# Nanobody mutations against ribonuclease VapC

Target, ribonuclease VapC from Pseudomonadota: MYLIDTNIIIYHLANMPQAVYFLDNHRNQLAISTITVAEVLSFPMNDETLATMHRFLEDNFTWLDVSRDIVLKTAEIRRQKKTKTPDALIAATALQHGLILVSRNEKDFKHLPLKLINPMGN

Starting nanobody, numbered sequentially along the chain: QVQLQESGGGLVQAGGSLRLSCVASGRTLEYDIVVWFRQAPGKERKFVAAILGDEGYYAESVKGRFTISRDNAKNTVHLQMNSLKPEDTAVYYCHSTEPLSRVQYWGKGTQVTVSS

A model of the two together, with the target as the first chain:
Amino acid sequence: MYLIDTNIIIYHLANMPQAVYFLDNHRNQLAISTITVAEVLSFPMNDETLATMHRFLEDNFTWLDVSRDIVLKTAEIRRQKKTKTPDALIAATALQHGLILVSRNEKDFKHLPLKLINPMGN
Amino acid sequence: QVQLQESGGGLVQAGGSLRLSCVASGRTLEYDIVVWFRQAPGKERKFVAAILGDEGYYAESVKGRFTISRDNAKNTVHLQMNSLKPEDTAVYYCHSTEPLSRVQYWGKGTQVTVSS
């Protein structure tokens, strides 16, 4: 199962082929953190678009809550190296669930013992 | 009819800066995902940066050097390009789409040339 970072969602919404193909090829294997849901649904949208976006996230991803164990792992990650809290939360979620993290931001995660795929390339 | 117009390209020395603008007419960009792409001669068109709301997303090769921003009052998206390198030489295109829409709009492009 793949944990999809916010930037991959943005590239998919922008119809970028690499993101579209990756998500399509791995349907039913996609997870999203509830932190990422909060980020995506906070974008300025009219009510109709917001409802459609909410449904898209519901229909295409398994939602993973931020558990106490994930919070504690997040703190540990941030103690080891300066990392923004949302990035550390995503990394902790991937580590705690044994997931492959899918993200454009390879630089921000390469110091961690997690599997990373960047479908956008460099 | 909807039109995207890029401006701000030109010739600059390596290490210099340029500011690109993408102005829309016929629709508001406020709720769109706006993307800058670039295409060097004989190469595929490549992602540079995107903005949705006020959040910017960047290709690794430009992160820390380029800043995408939005001015909704002027219906304009900007790309501030600092510390330019010869490999940044390309035609830069503005692209706009509504989230979860199949309708896409493209500008005609603006040339950026970075000399050694």

All structures and binding changes here were predicted by computation, not observed in experiments.

## Candidate 1: L100Y

The interface after L100Y was predicted to be less stable. In CDR3, L100 had rested against target L13, T52, M53 and F56, whereas the tyrosine variant could not be placed reliably. This largely nonpolar patch may have been a poor home for a hydroxyl. The starting sequence remained the working design.

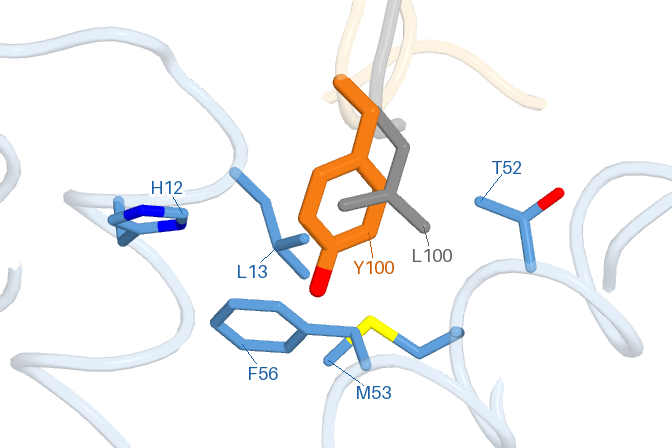
Close-up of L100Y, with the old side chain gray, the new one orange and target H12, L13, T52, M53 and F56 blue. Here and below, any dashes link polar atoms that lie close in one sampled model; the text goes by what most predictions agree on, which may be fewer bonds.

## Candidate 2: Y57P

With Y57P, the computed verdict was a large improvement. In CDR2, tyrosine had contacted target I10, while proline nestled against N7, I10 and Y11. Its compact ring may have fitted this helical surface better and stiffened the loop. Although framework F37 lost contact with target M16, Y57P entered the working design.

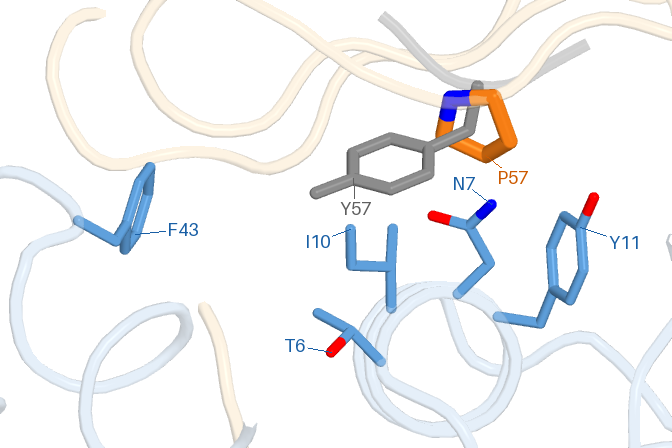
Close-up of Y57P with target T6, N7, I10, Y11 and F43.

## Candidate 3: G53S/T97W/L100A

The short version for G53S/T97W/L100A was much worse predicted binding. The nanobody adopted a different pose. S53 hydrogen-bonded to the backbone of target A14, W97 left target A14 and N15 for F43, and A100 abandoned the leucine's patch for target R104 and N105. Losing that hydrophobic anchor could have contributed, but the mutations were not separated, and none was kept.

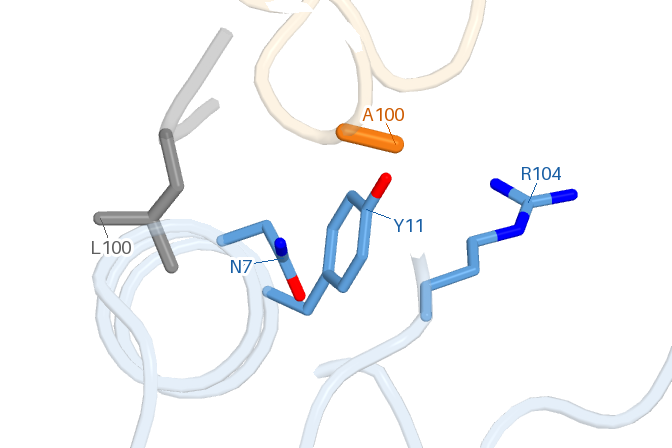
Close-up of L100A with target N7, Y11 and R104, the old binder laid onto the new pose.

## Candidate 4: L100I

After L100I, the binder was expected to bind far more loosely. Isoleucine lay against target E48 and T49 instead of L13, T52, M53 and F56. Other CDR3 residues made new contacts, but S101 lost its backbone hydrogen bond to target N15. Hydrophobicity alone was evidently insufficient, perhaps because branching next to the backbone spoiled the fit. L100 stayed.

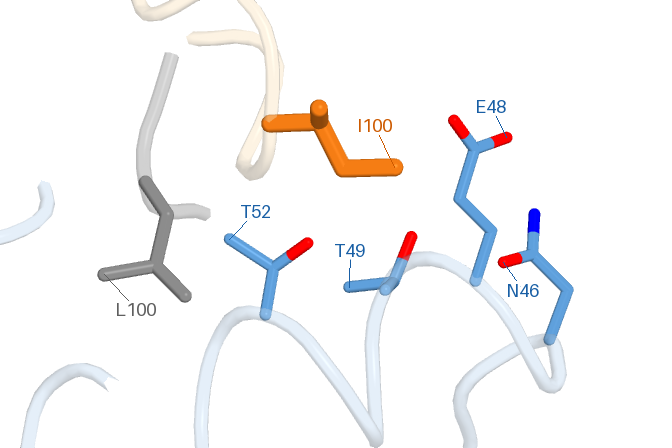
Close-up of L100I with target N46, E48, T49 and T52, the old binder laid onto the new pose.

## Candidate 5: L52D/G53E/P99R

With L52D/G53E/P99R, the complex was predicted to form much less readily, and no dependable pose emerged. L52 had contacted target F43, G53 had grazed P44, and P99 had brushed L13, T49 and M53. Placing charges against these mostly nonpolar surfaces was probably costly, though no single mutation could be blamed. All were dropped.

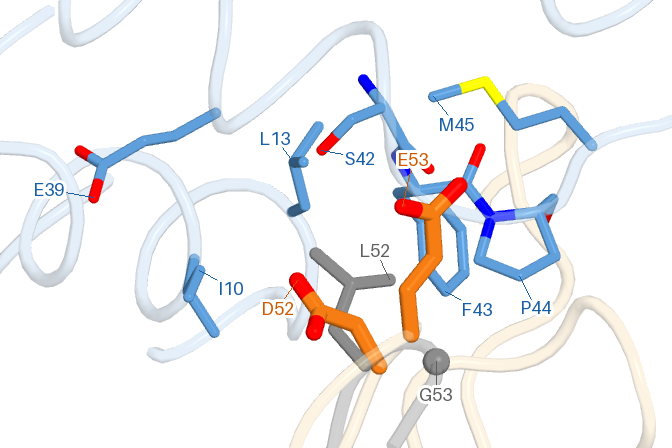
Close-up of L52D and G53E with target I10, L13, E39, S42, F43, P44 and M45, the variant laid onto the earlier design's pose.

## Candidate 6: L52F

The modelled interaction benefited from L52F. This CDR2 position kept its contact with target F43 and extended to M45, while framework F37 regained target M16. The broader aromatic side chain presumably covered more of the hydrophobic loop. L52F joined Y57P in the working design.

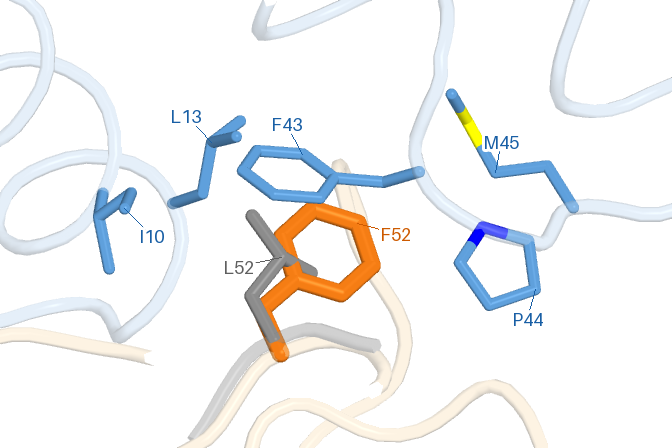
Close-up of L52F with target I10, L13, F43, P44 and M45.

## Candidate 7: T97V

The computed interface after T97V was about as stable as before. Valine preserved this CDR3 position's contact with target A14 but lacked threonine's hydrogen bond to N15. Binder F37 and Q104 also lost contacts, with target M16 and N15 respectively. Compact shape seemed to matter more than the hydroxyl. T97 was retained.

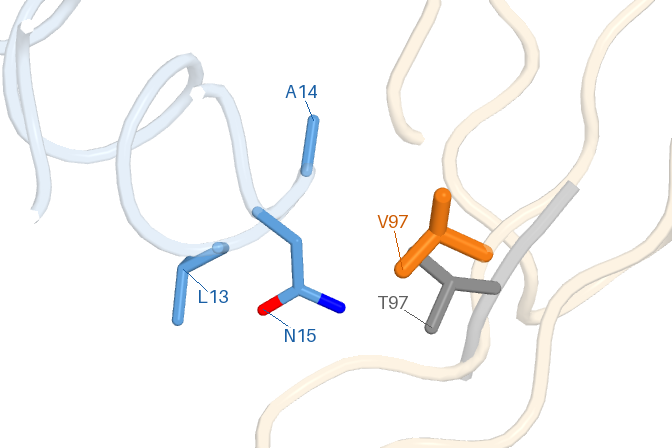
Close-up of T97V with target L13, A14 and N15.

## Candidate 8: I33V

For I33V, the predicted verdict was essentially no change. Both side chains at this CDR1 position sat against target L13 and A14, suggesting that isoleucine's extra carbon added little. The working design kept I33.

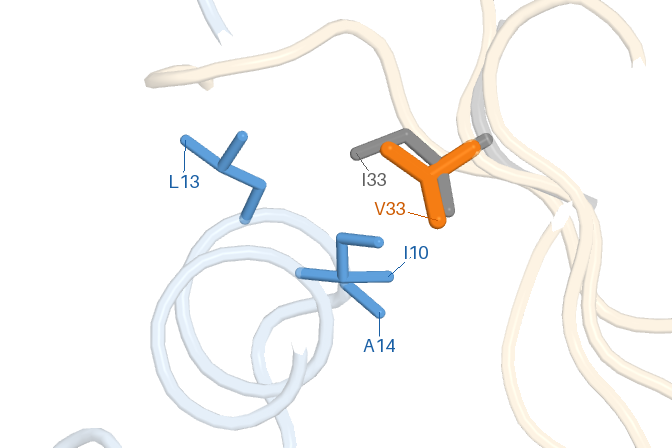
Close-up of I33V with target I10, L13 and A14.

## Candidate 9: Y31D

In short, Y31D worsened predicted binding. The CDR1 tyrosine had lain against target P44 and M45, and aspartate traded that packing for a hydrogen bond to N46. The polar contact apparently did not repay the loss of the ring's surface, so Y31 stayed.

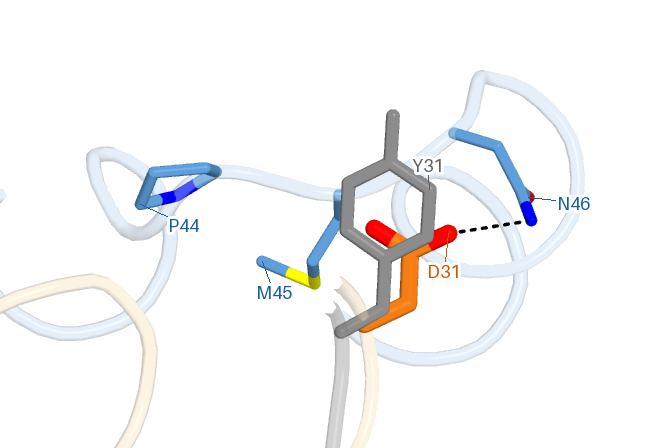
Close-up of Y31D with target P44, M45 and N46.

## Candidate 10: I33D

After I33D, the binder was expected to hold on much more weakly. The model found no trustworthy placement for it. Target L13 and A14, which had accepted either isoleucine or valine, offered no side-chain partner for a carboxylate, so burying one there was probably expensive. The mutation was discarded.

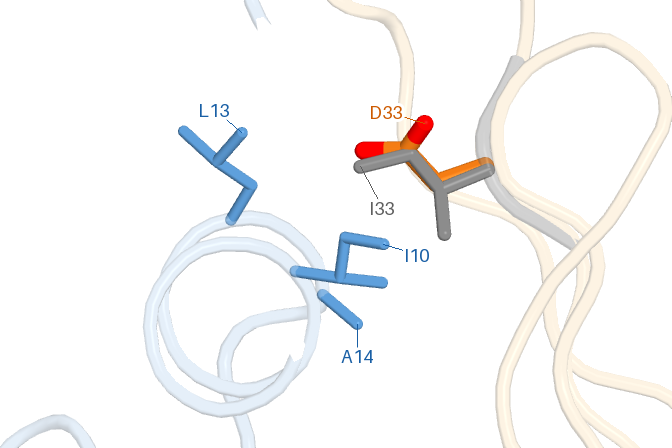
Close-up of I33D with target I10, L13 and A14, the variant laid onto the earlier design's pose.

## Candidate 11: T97R

The complex carrying T97R was predicted to form far less readily. Arginine touched target A14 and N15 without threonine's hydrogen bond. Binder S101 and Q104 let go of target N15, while E98 and P99 gained contacts with target T49 and M53. Since valine had managed without that hydrogen bond, arginine's bulk or charge was the likelier problem. T97 stayed.

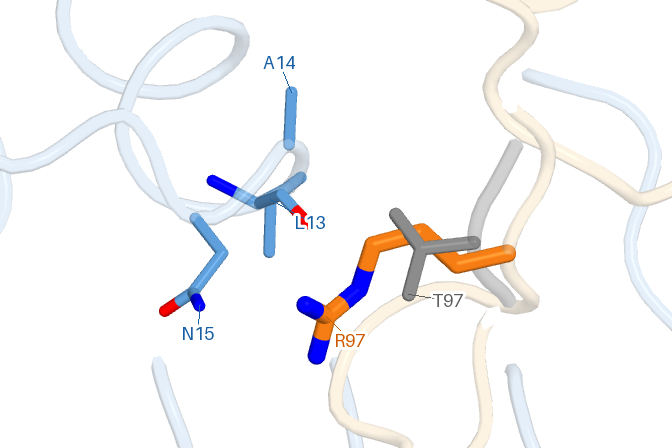
Close-up of T97R with target L13, A14 and N15.

## Candidate 12: V35Y

The computed interaction suffered greatly with V35Y. Valine, in CDR1, had only skimmed target A14, and the tyrosine variant had no well-defined binding pose. There may have been too little room for an aromatic ring. It was not carried forward.

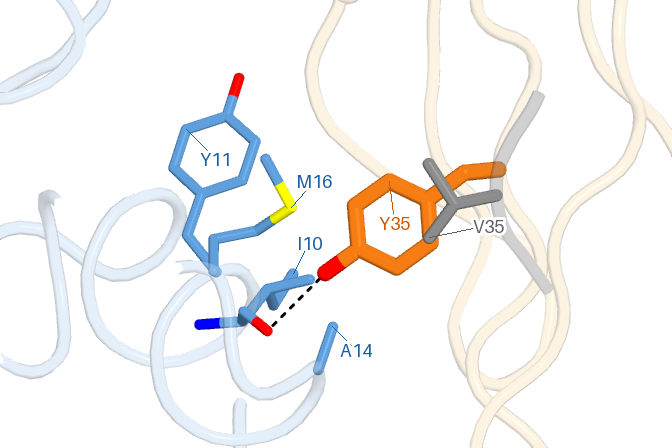
Close-up of V35Y with target I10, Y11, A14 and M16.

## Candidate 13: V35I

The interface after V35I was modelled as less stable. Isoleucine turned valine's glancing touch into packing against target A14 and M16, so the contacts alone did not explain the decline. Together with V35Y, it suggested that even modest enlargement crowded this spot. V35 was kept.

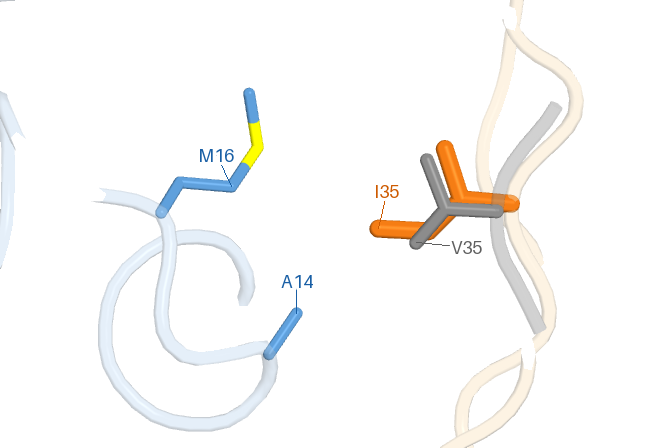
Close-up of V35I with target A14 and M16.

## Candidate 14: E55R/G56A/L100F

With E55R/G56A/L100F, the predicted verdict was improvement. E55 in CDR2 had held no consistent contact in the working design. R55 lay along target T6, I10 and F43 and formed salt bridges with E39 and D87, a natural match for a long side chain with a positive tip. Position 56 still made no lasting contact, and F100 occupied the same patch as leucine.

Binder F52 picked up target I10 as P57 released it, and K63 hydrogen-bonded to target N105, while S101 and Q104 lost target N15. The charge reversal was an appealing explanation but was not tested alone. All three mutations entered the working design.

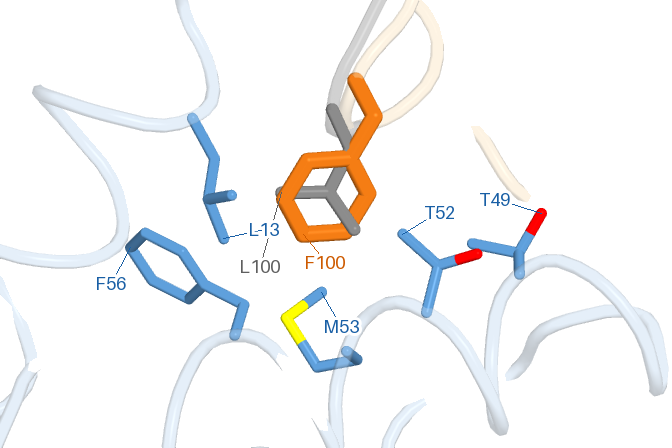
Close-up of L100F with target L13, T49, T52, M53 and F56.

## Candidate 15: G53D/D54P/F100L

The short version for G53D/D54P/F100L was worse computed binding. L100 retained phenylalanine's partners, and CDR2 positions 53 and 54 still only grazed the target, now near its E39 and S42. Binder F52 gained target L13 and V40, but R55 lost target F43 and K63 lost N105. Repulsion between D53 and target E39, a constrained loop or the smaller anchor could each have contributed. None was adopted.

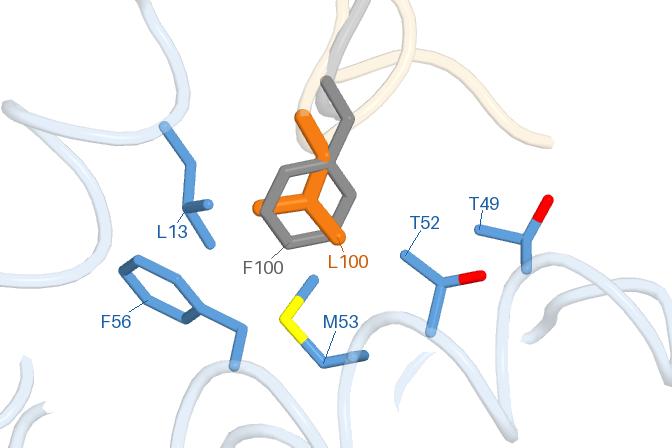
Close-up of F100L with target L13, T49, T52, M53 and F56.

## Candidate 16: Y31R/I33V/P57V

After Y31R/I33V/P57V, the binder was predicted to bind more loosely. R31 kept target P44 and M45 but lost N46, which tyrosine had also reached in the working design. V33 matched isoleucine's contacts, and V57 added target I10 to N7 and Y11. Among other shifts, R55 lost its salt bridge to target D87. The earlier neutrality of I33V pointed tentatively to the other two mutations. The working design was unchanged.

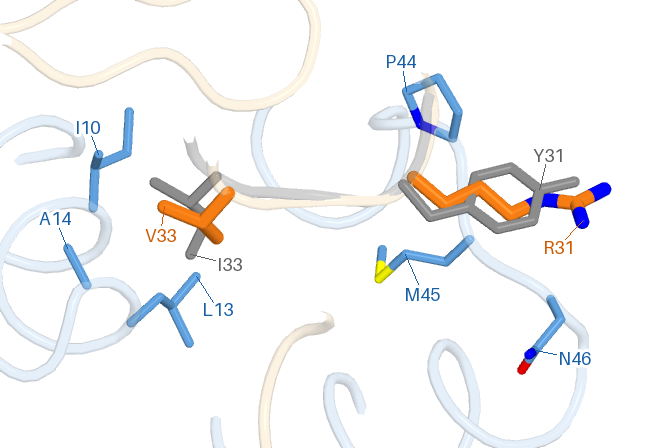
Close-up of Y31R and I33V with target I10, L13, A14, P44, M45 and N46.

## Candidate 17: F52L

With F52L, the complex was expected to form less readily. Phenylalanine had spanned target I10, F43 and M53, whereas leucine reached only F43. Binder P57 regained target I10, but P99 lost T49. This reversal supported the value of the larger ring in a second sequence background, and F52 stayed.

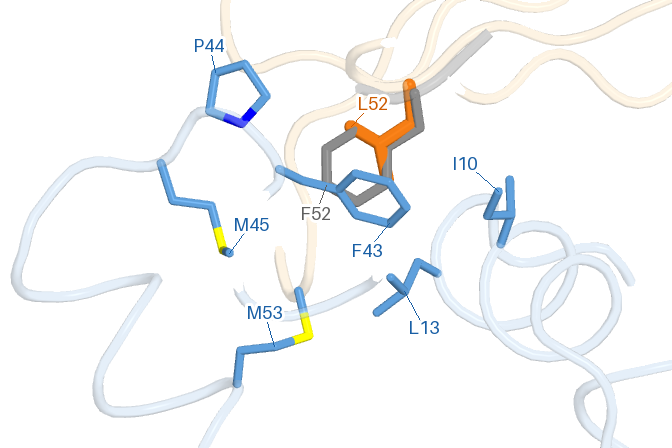
Close-up of F52L with target I10, L13, F43, P44, M45 and M53.

## Candidate 18: F52P/G53T/F100Y

The predicted interaction suffered badly with F52P/G53T/F100Y. P52 retained only target F43, and Y100 only target T52. T53 settled against target I10 and F43, while R55 lost both, along with T6. Thinner packing at both aromatic sites was consistent with earlier single mutations, though the individual effects remained unresolved. The set was rejected.

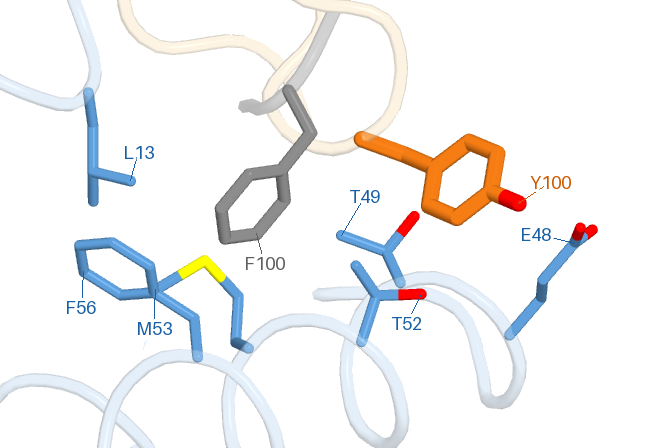
Close-up of F100Y with target L13, E48, T49, T52, M53 and F56.

## The final design

The best design overall was candidate 14, carrying L52F/E55R/G56A/Y57P/L100F. Its predicted binding was far better than the start's, and its interface was modelled with confidence.

Final sequence: QVQLQESGGGLVQAGGSLRLSCVASGRTLEYDIVVWFRQAPGKERKFVAAIFGDRAPYAESVKGRFTISRDNAKNTVHLQMNSLKPEDTAVYYCHSTEPFSRVQYWGKGTQVTVSS

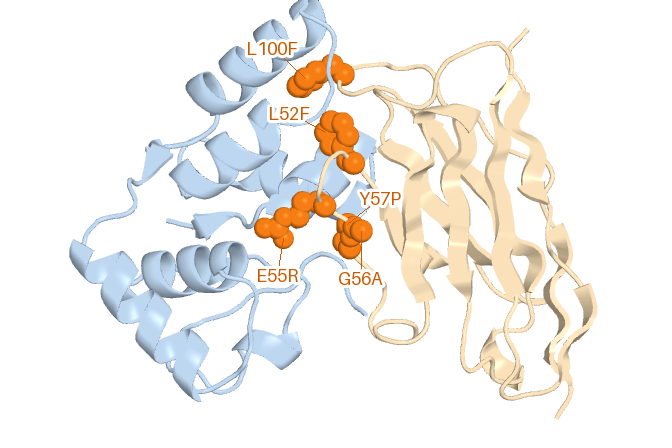
The whole final complex, with the target pale blue, the binder pale orange and side chains that differ from the start as orange spheres.

## What the predictions favored against VapC

The predictions favored broad hydrophobic coverage from CDR2 and CDR3. Binder position 52 preferred phenylalanine to leucine against target I10, F43 and M53. Position 100 suited leucine or phenylalanine against target L13, T52, M53 and F56, but not isoleucine or tyrosine. Proline at 57 suited target N7 and Y11, and tyrosine at 31 covered target P44, M45 and N46.

Around target A14, the model favored compact side chains: isoleucine or valine at binder position 33, valine at 35, and threonine or valine at 97. Charge appeared useful where it had a partner, as with R55 beside target E39 and D87, although that mutation's own contribution was never isolated. The framework added F47 against target Y11, M16 and R104, an E60 salt bridge to target K107, and a K63 hydrogen bond to target N105.

The predictions argued against aspartate at binder positions 31 and 33, enlargement at 35, arginine at 97, and trading established hydrophobic packing for a stray hydrogen bond.